# Shaping a minibinder against a VOC family protein

The starting design is a 91-residue minibinder that rests its second helix and neighbouring strands against a loop and strands of its target, a VOC family protein from Eubacteriales.

Target: MMEQKLFTNRVMQVAILCRDIKKTTEAWAKFLGVPVPPIVTTAPYEKTQAVYRGEPCHARIYQSFFNFENIQYELISPMDDTPSVWLEYLEKNGEGLHHIAFGVKNMKETLEKLDAEGMPTVAKGEYTGGRYAYIDSVDQLTMMLELLEND

Starting design: MLERLKRLIREQARDGRVRPEGDTFTITLNIGGEPNTFTYPIPTSAEEARRVLFELRHTALSVQQAFRQLGDAEGVERARREFERVERLLR

Modelled complex:
Amino acid sequence: MMEQKLFTNRVMQVAILCRDIKKTTEAWAKFLGVPVPPIVTTAPYEKTQAVYRGEPCHARIYQSFFNFENIQYELISPMDDTPSVWLEYLEKNGEGLHHIAFGVKNMKETLEKLDAEGMPTVAKGEYTGGRYAYIDSVDQLTMMLELLEND
Amino acid sequence: MLERLKRLIREQARDGRVRPEGDTFTITLNIGGEPNTFTYPIPTSAEEARRVLFELRHTALSVQQAFRQLGDAEGVERARREFERVERLLR
């Protein structure tokens, strides 16, 4: 019998890469009929301890968030040309869908299981109150996965 | 819901959290050291009040996430309380 790999099968977020986050955020706000949400940046490396393909990652992104009642919709734009899971995907595939996200409870154990199944961690880091990881899952699942673990 | 929302707008205008201007009101929040201004119509019908409450709810969630990304725990809690206040008015 196949083992469940994740704590839950509930998708909590979908994320979209864009080149001009101000323009894209304003367009979505106009379409939805909501005020333009804030655009913020990720914290610097000293706080995130981000890793991308096994190396320290100093890349930062702009983010904005919409909430479609039962799922979070995230817009992401790289801040510069620093290599990252976001920039690599954007340059290869263009603007559009980047990942879906799941919440997990045992990040380390989950990452080890996925790695053993041929889906290693491609990037990870810390945020206030938790941690994230991106999974090299496109070959097997046709989708980049992000895992989020909140304390 | 219309009268409850109009009362909330008046109360928050008195304490400086809301600024009415003609047929709109605005809320300005400092997020990451930058002012962010959100503008809504002052509702004149129950249908319009419901739409404004949906917009307020959406903004509260977006602001909550923004404060989370910035590591501003006080901001997160304030946005959470605002979300719950709006939810109560929607009931």
């Amino acid at each position: 019998m196949m083992e469940q790999k994740l704590f839950t099968n509930r998708v909590m977020q979908v994320a979209i890469l864009c080149r001009d986050i101000k323009k894209t955020t304003e367009a979505w706000a106009k379409f939805l009929g909501v005020p333009v949400p804030p655009i913020v940046t990720t914290a610097p490396y000293e706080k995130t301890q981000a890793v991308y393909r096994g190396e320290p990652c100093h890349a930062r992104i702009y983010q904005s968030f919409f909430n479609f009642e039962n799922i979070q919709y995230e817009l992401i734009s790289p801040m510069d040309d620093t290599p990252s899971v976001w920039l690599e995907y954007l340059e290869k595939n263009g603007e559009g869908l980047h990942h879906i996200a799941f919440g997990v409870k045992n990040m380390k154990e989950t990452l080890e299981k996925l790695d053993a199944e041929g889906m290693p961690t491609v990037a990870k880091g810390e945020y206030t109150g938790g941690r994230y990881a991106y999974i090299d899952s496109v070959d097997q699942l046709t989708m980049m996965l992000e895992l989020l673990e909140n304390d | 819901m219309l009268e409850r929302l109009k009362r909330l707008i008046r109360e928050q205008a008195r304490d400086g959290r809301v600024r009415p201007e003609g047929d709109t009101f605005t809320i300005t929040l400092n997020i990451g050291g930058e002012p962010n201004t959100f503008t809504y119509p002052i509702p004149t019908s129950a249908e319009e009040a419901r739409r404004v409450l949906f917009e307020l709810r959406h903004t509260a969630l977006s602001v909550q996430q923004a404060f989370r990304q910035l590591g501003d725990a006080e901001g997160v809690e304030r946005a959470r309380r605002e979300f719950e206040r709006v939810e109560r008015l929607l009931r």

Binder residues I31, F38 and Y40 reach from the strands to the target's loop prolines P35 and P38. On helix 2, H58 and S62 hydrogen-bond to the backbone of target N67 and F65, respectively, while R57 forms a salt bridge with target E69. Further along, binder V63, A66 and L70 cover target P38 and V40.

All structures, and all verdicts on stronger, weaker or unchanged binding, are computed rather than measured. Substitutions are always in the binder, and each variant is made from and compared with the running best.

## 1. How do Y40F and F54L fare?

Prediction: The variant ranks about the same, so the starting design remains the running best. On strand 3, phenylalanine meets target P35 as tyrosine does, suggesting that the hydroxyl adds little. Binder position 54, on helix 2, has no consistent target contact with either side chain.

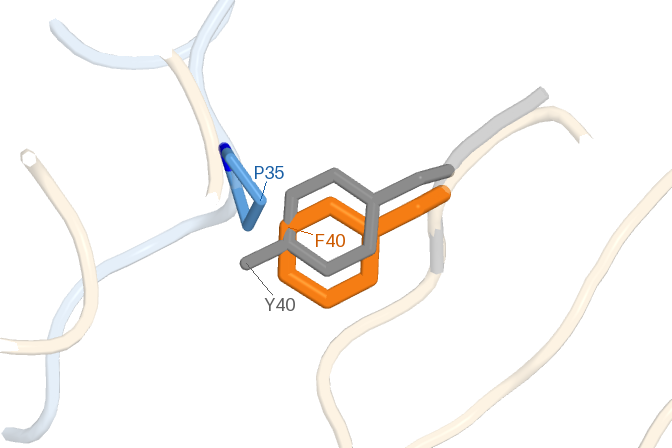
Y40F beside target P35, with the old side chain gray, the new one orange and the target blue. The close-ups each come from a single predicted structure, whose polar contacts are dashed; only those that persist from model to model count as bonds in the text.

## 2. What comes of F38L, T39H and Q65M?

Prediction: A large loss. In the starting design, F38 lies against target P35 and P38, T39 grazes target P35, and Q65 leans on target F65. The variant cannot be placed reliably on the target, so its new contacts are unknown. Losing an aromatic ring beside the prolines is one possible cause.

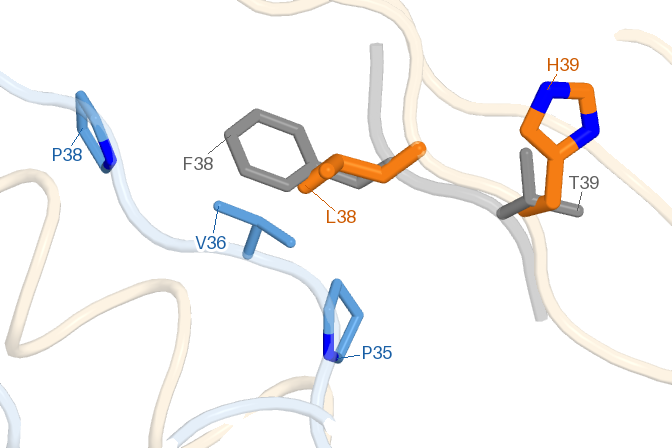
F38L and T39H overlaid on the earlier design's pose, near target P35, V36 and P38.

## 3. What do I31V and Q69M do?

Prediction: This variant ranks better and becomes the running best. On strand 2, the smaller valine still reaches target P38, which binder N36 now also touches. On helix 2, methionine gives up glutamine's contact with target V40 and hydrogen bond to target Q63, but stays against Q63 and F65 and adds target Y127. A flexible nonpolar chain may suit these aromatic neighbours, though neither substitution is tested alone.

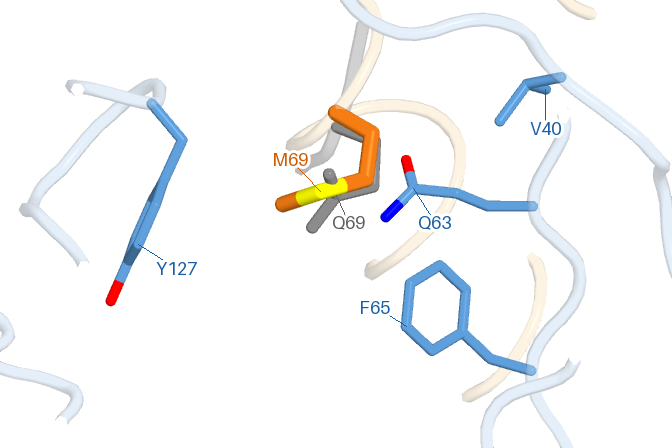
Q69M among target V40, Q63, F65 and Y127.

## 4. How does T39W with Q65M compare?

Prediction: It is far inferior by the score. Binder T39 only skims target P35, whereas Q65 in the running best contacts target F65 and Q72. No dependable complex emerges for the variant. Both Q65M variants also alter position 39, so the loss of the polar amide cannot be separated from the added bulk on strand 3.

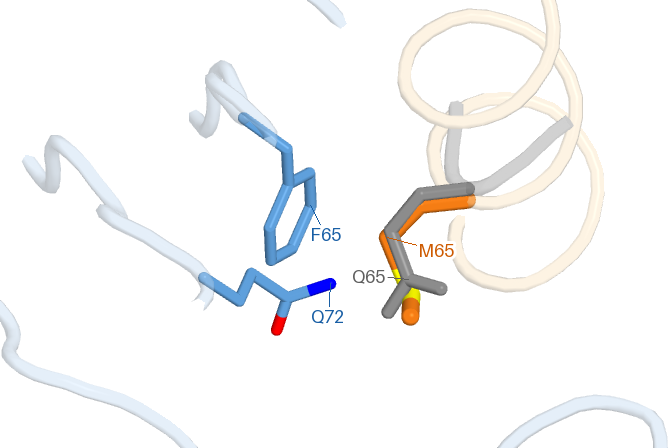
Q65M next to target F65 and Q72.

## 5. What follows from T39I, S62R and L70Y?

Prediction: The design ranks far lower, and its placement becomes uncertain. Beforehand, binder T39 is peripheral, S62 bonds to the backbone of target F65, and L70 touches target V40. Serine's short reach implies that the helix sits close to the target strand, probably leaving little room for arginine.

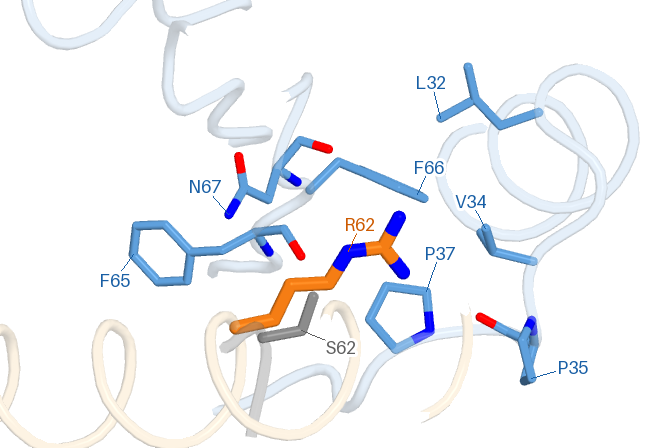
S62R superimposed on the earlier design's pose, near target V34, P35, F65 and F66.

## 6. Where do V31I, F38Y and H58N rank?

Prediction: Far worse than the running best, with no trustworthy bound arrangement. V31I merely restores the starting residue beside target P38, so suspicion falls more on the others. Tyrosine adds a hydroxyl near the target prolines, and asparagine removes a histidine ring that nestles against target V34, F66 and N67.

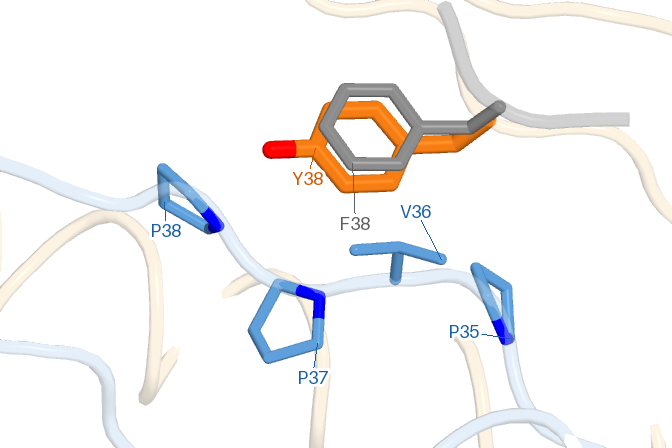
F38Y along the target loop from P35 to P38.

## 7. What is the effect of E55R and G71I?

Prediction: Together they bring a large predicted loss. Binder E55, on helix 2, only brushes target G33 and P35, and G71, in a loop, is similarly marginal to target K47 and T128. These faint contacts do not explain the result, and the variant's position is unresolved. Glycine may allow a turn that branched isoleucine resists.

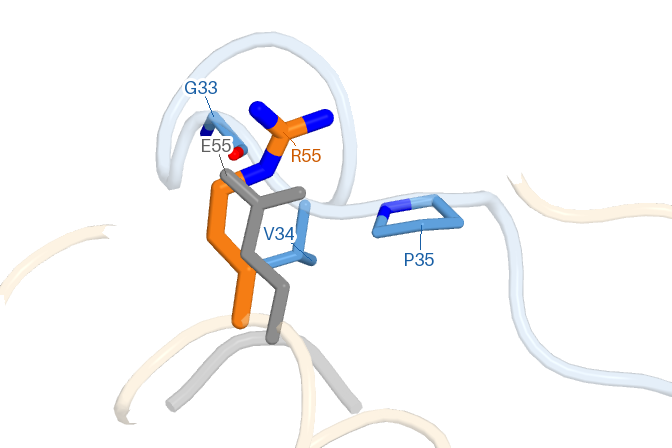
E55R near target G33, V34 and P35.

## 8. How do V31T, F38V and A66M perform?

Prediction: The variant ranks much lower. All three original residues touch target P38, with F38 also covering target P35, and the replacements yield no reliable fit. Added polarity at 31, a lost ring at 38 and extra bulk at 66 could each disturb this nonpolar cluster.

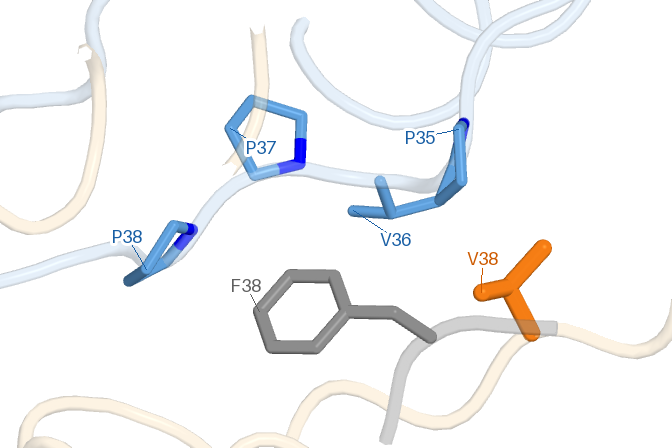
F38V laid over the earlier design's pose, with target P35 through P38.

## 9. What happens with P35R, E55K and L70V?

Prediction: A large gain, and all three substitutions pass into the running best. Where glutamate hardly reaches the target loop, K55 hydrogen-bonds to the backbone of target G33. Lysine can donate to a carbonyl oxygen, as charged glutamate cannot, which may account for some of the gain. Binder V70 keeps leucine's contact with target V40, and binder position 35, on strand 3, has no lasting contact before or after. Their separate contributions are unknown.

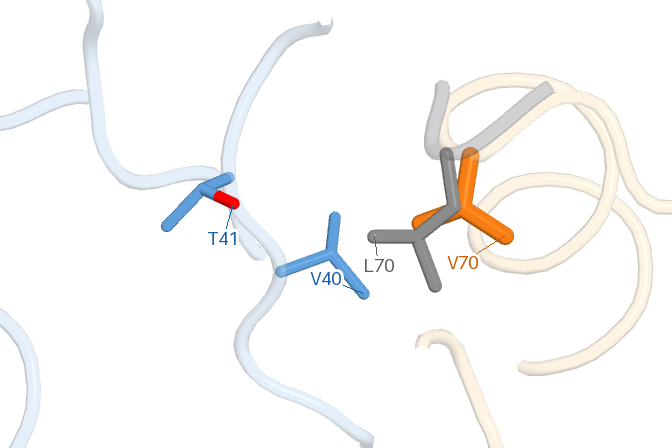
L70V beside target V40 and T41.

## 10. What results from F38L, K55Q and A66F?

Prediction: This combination is far inferior by the score and cannot be positioned with confidence. It replaces the ring over target P35 and P38, the lysine bonded to target G33, and the alanine against target P38. Phenylalanine may simply be too large for the space that alanine occupies.

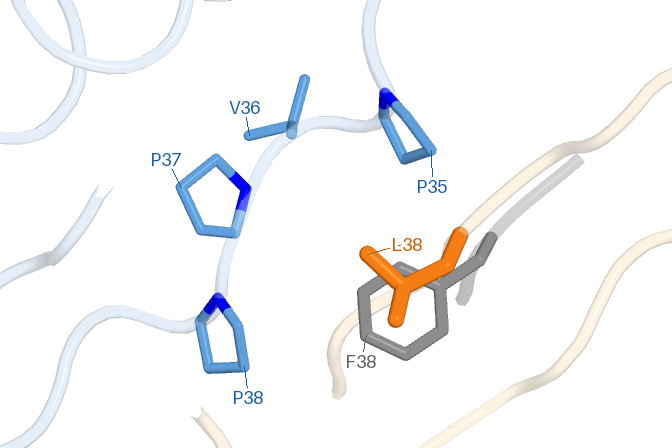
F38L facing target P35, V36, P37 and P38.

## 11. How does H58V with M69Q fare?

Prediction: It ranks far worse. Valine retains only target V34, losing histidine's contacts with target F66 and N67, including the backbone hydrogen bond. Binder K55 also loses its bond to target G33. Q69 keeps target F65 and recovers target V40 and the bond to Q63. Valine's side chain cannot hydrogen-bond, a plausible cost, although reverting position 69 may contribute.

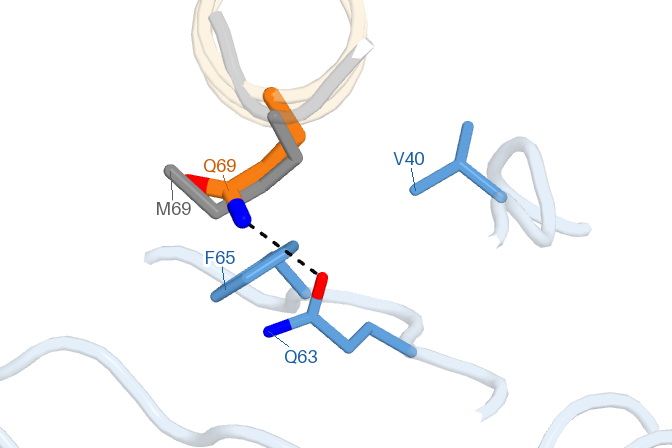
M69Q with target V40, Q63 and F65.

## 12. What do V31L and Y40M bring?

Prediction: A large loss, even though the new side chains keep the old partners, target P38 and P35 respectively. Elsewhere, binder N36 leaves target P38, and K55 trades its bond to target G33 for contact with target P35. Side-chain shape on the strands may therefore govern how the whole target loop is held.

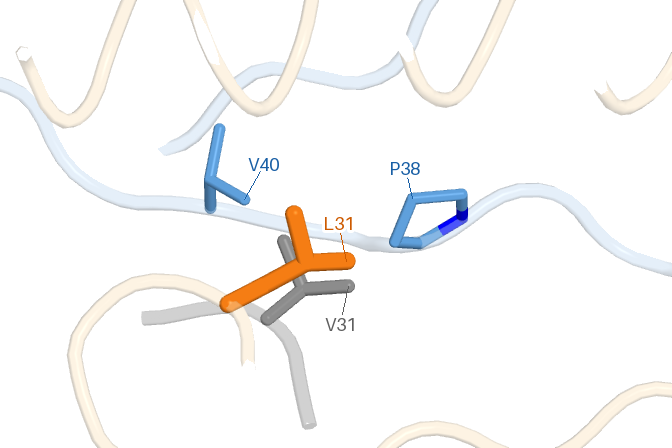
V31L close to target P38 and V40.

## 13. Where do S62K and A66G leave the design?

Prediction: It ranks much lower, without a credible bound geometry. Lysine puts a long charged chain where serine bonds to the backbone of target F65. Glycine removes the methyl group that meets target P38 and tends to loosen helices. Either could unseat helix 2.

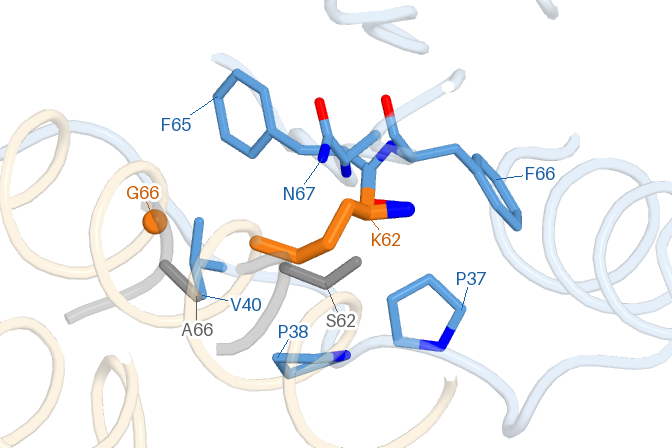
S62K and A66G opposite target P37, P38, V40 and F65 through N67.

## 14. How do S62F and R68L compare?

Prediction: The pair is far inferior by the score. F62 contacts target V34, P35, P37 and F66 but lacks serine's backbone bond, while L68, on helix 2, drops a glancing contact with target T128. Binder Q65 gains a hydrogen bond to target Q72, yet V31 loses target P38, and F38 and Y40 lose target P35. The new ring seems to displace the binder's strands from the prolines.

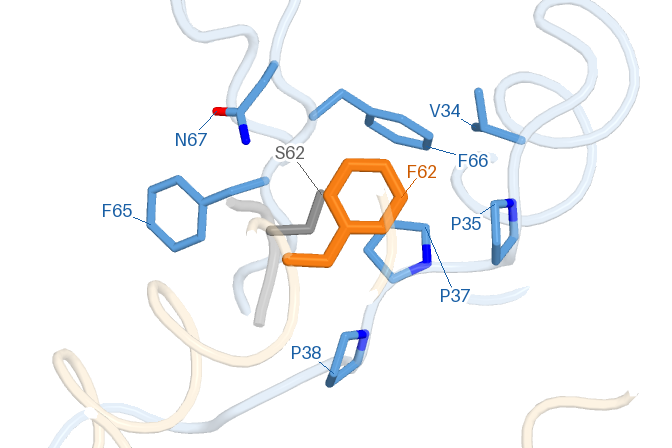
S62F amid target V34, P35, P37 and F66.

## 15. What comes of F38Y and R68I?

Prediction: The variant ranks far worse. Tyrosine keeps target P35 but loses P38. Binder I68 now meets target Y127, where arginine only skirts target T128, and binder Q65 gains a bond to target Q72. These additions do not compensate, perhaps because a hydroxyl fits poorly in the nonpolar cluster around the prolines.

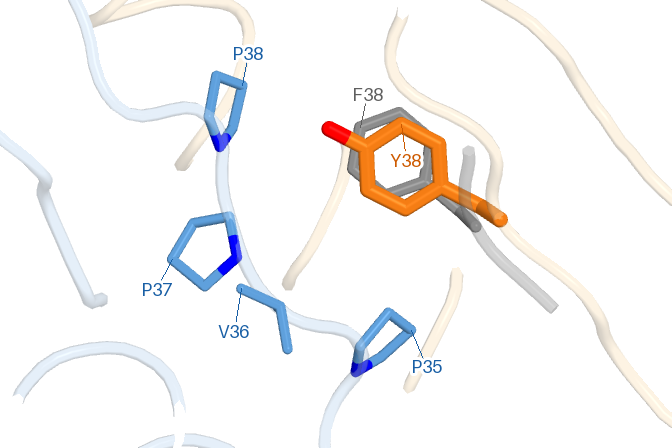
F38Y alongside target residues P35 to P38.

## 16. What is the effect of V31E and S62P?

Prediction: A large loss, with the variant's placement left in doubt. Glutamate brings charge to the spot where valine touches target P38. Proline removes the hydroxyl available to the backbone of target F65 and may kink helix 2.

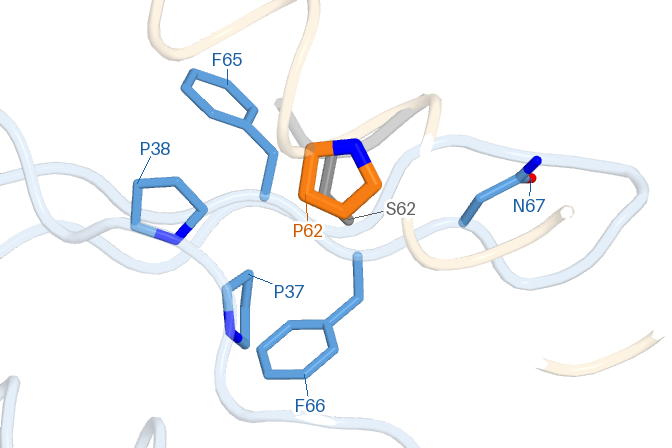
S62P mapped onto the earlier design's pose, near target P37, P38 and F65 through N67.

## 17. How do T39V and Q65R perform?

Prediction: The design ranks lower. Valine, like threonine, only grazes target P35, and arginine keeps glutamine's contacts with target F65 and Q72. The unchanged partners leave this loss unexplained.

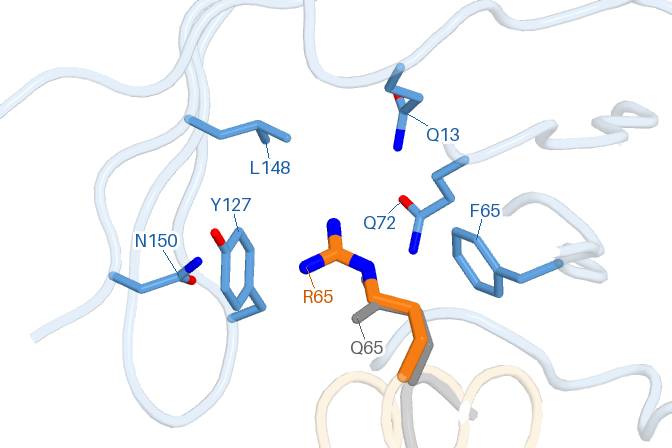
Q65R with target F65, Q72, Y127 and nearby residues.

## 18. What happens with S62M, Q65H and M69Q?

Prediction: This variant ranks far worse, and its contacts cannot be assigned reliably. It alters the helix face along the target's strands, where binder S62 bonds to target F65, Q65 meets target F65 and Q72, and M69 meets target Q63 and F65. Losing the small serine is again a plausible cause, though not an isolated one.

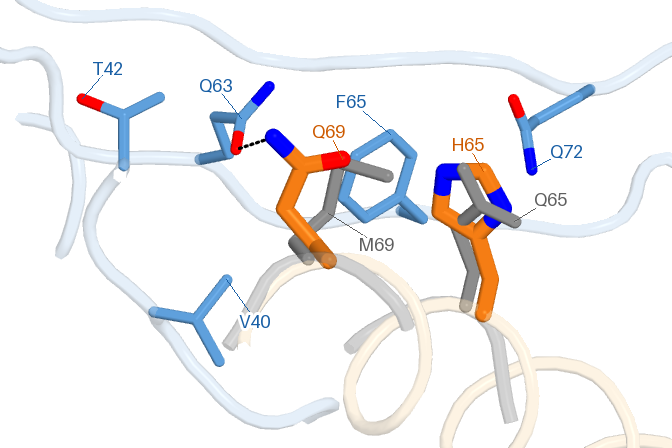
M69Q and Q65H near target V40, Q63, F65 and Q72.

## Which design ranks highest overall?

Variant 9 does, ranking far better than the start. It carries I31V, P35R, E55K, Q69M and L70V, and its interface is predicted with confidence.

Final design: MLERLKRLIREQARDGRVRPEGDTFTITLNVGGERNTFTYPIPTSAEEARRVLFKLRHTALSVQQAFRMVGDAEGVERARREFERVERLLR

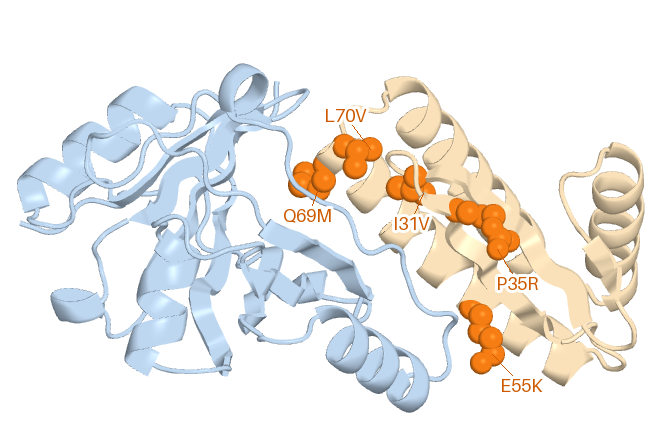
The final complex, with the target pale blue, the binder pale orange and side chains that differ from the start as orange spheres.

## What does this target want from a binder?

The predictions favor nonpolar cover for the target's loop prolines, combined with hydrogen bonds to its backbone. Every variant bundles substitutions, so preferences at single positions are inferences.

On the binder's strands, the favored pattern is phenylalanine at 38, tyrosine or phenylalanine at 40, and compact valine at 31, together covering target P35 and P38. From helix 2, V63, the small A66 and V70 extend that cover across target P38 and V40.

The backbone bonds come from binder H58, S62 and K55, which reach target N67, F65 and G33. These sites appear to suit a polar ring, a small hydroxyl side chain and a long hydrogen-bond donor, respectively. Around the ring of target F65, the predictions favor glutamine at binder position 65 and methionine at 69.

They argue against bulk or proline at 62, resizing 66, and polarity at 31. Every variant replacing binder F38, H58, S62 or A66 shows a large predicted loss, even when it makes new contacts.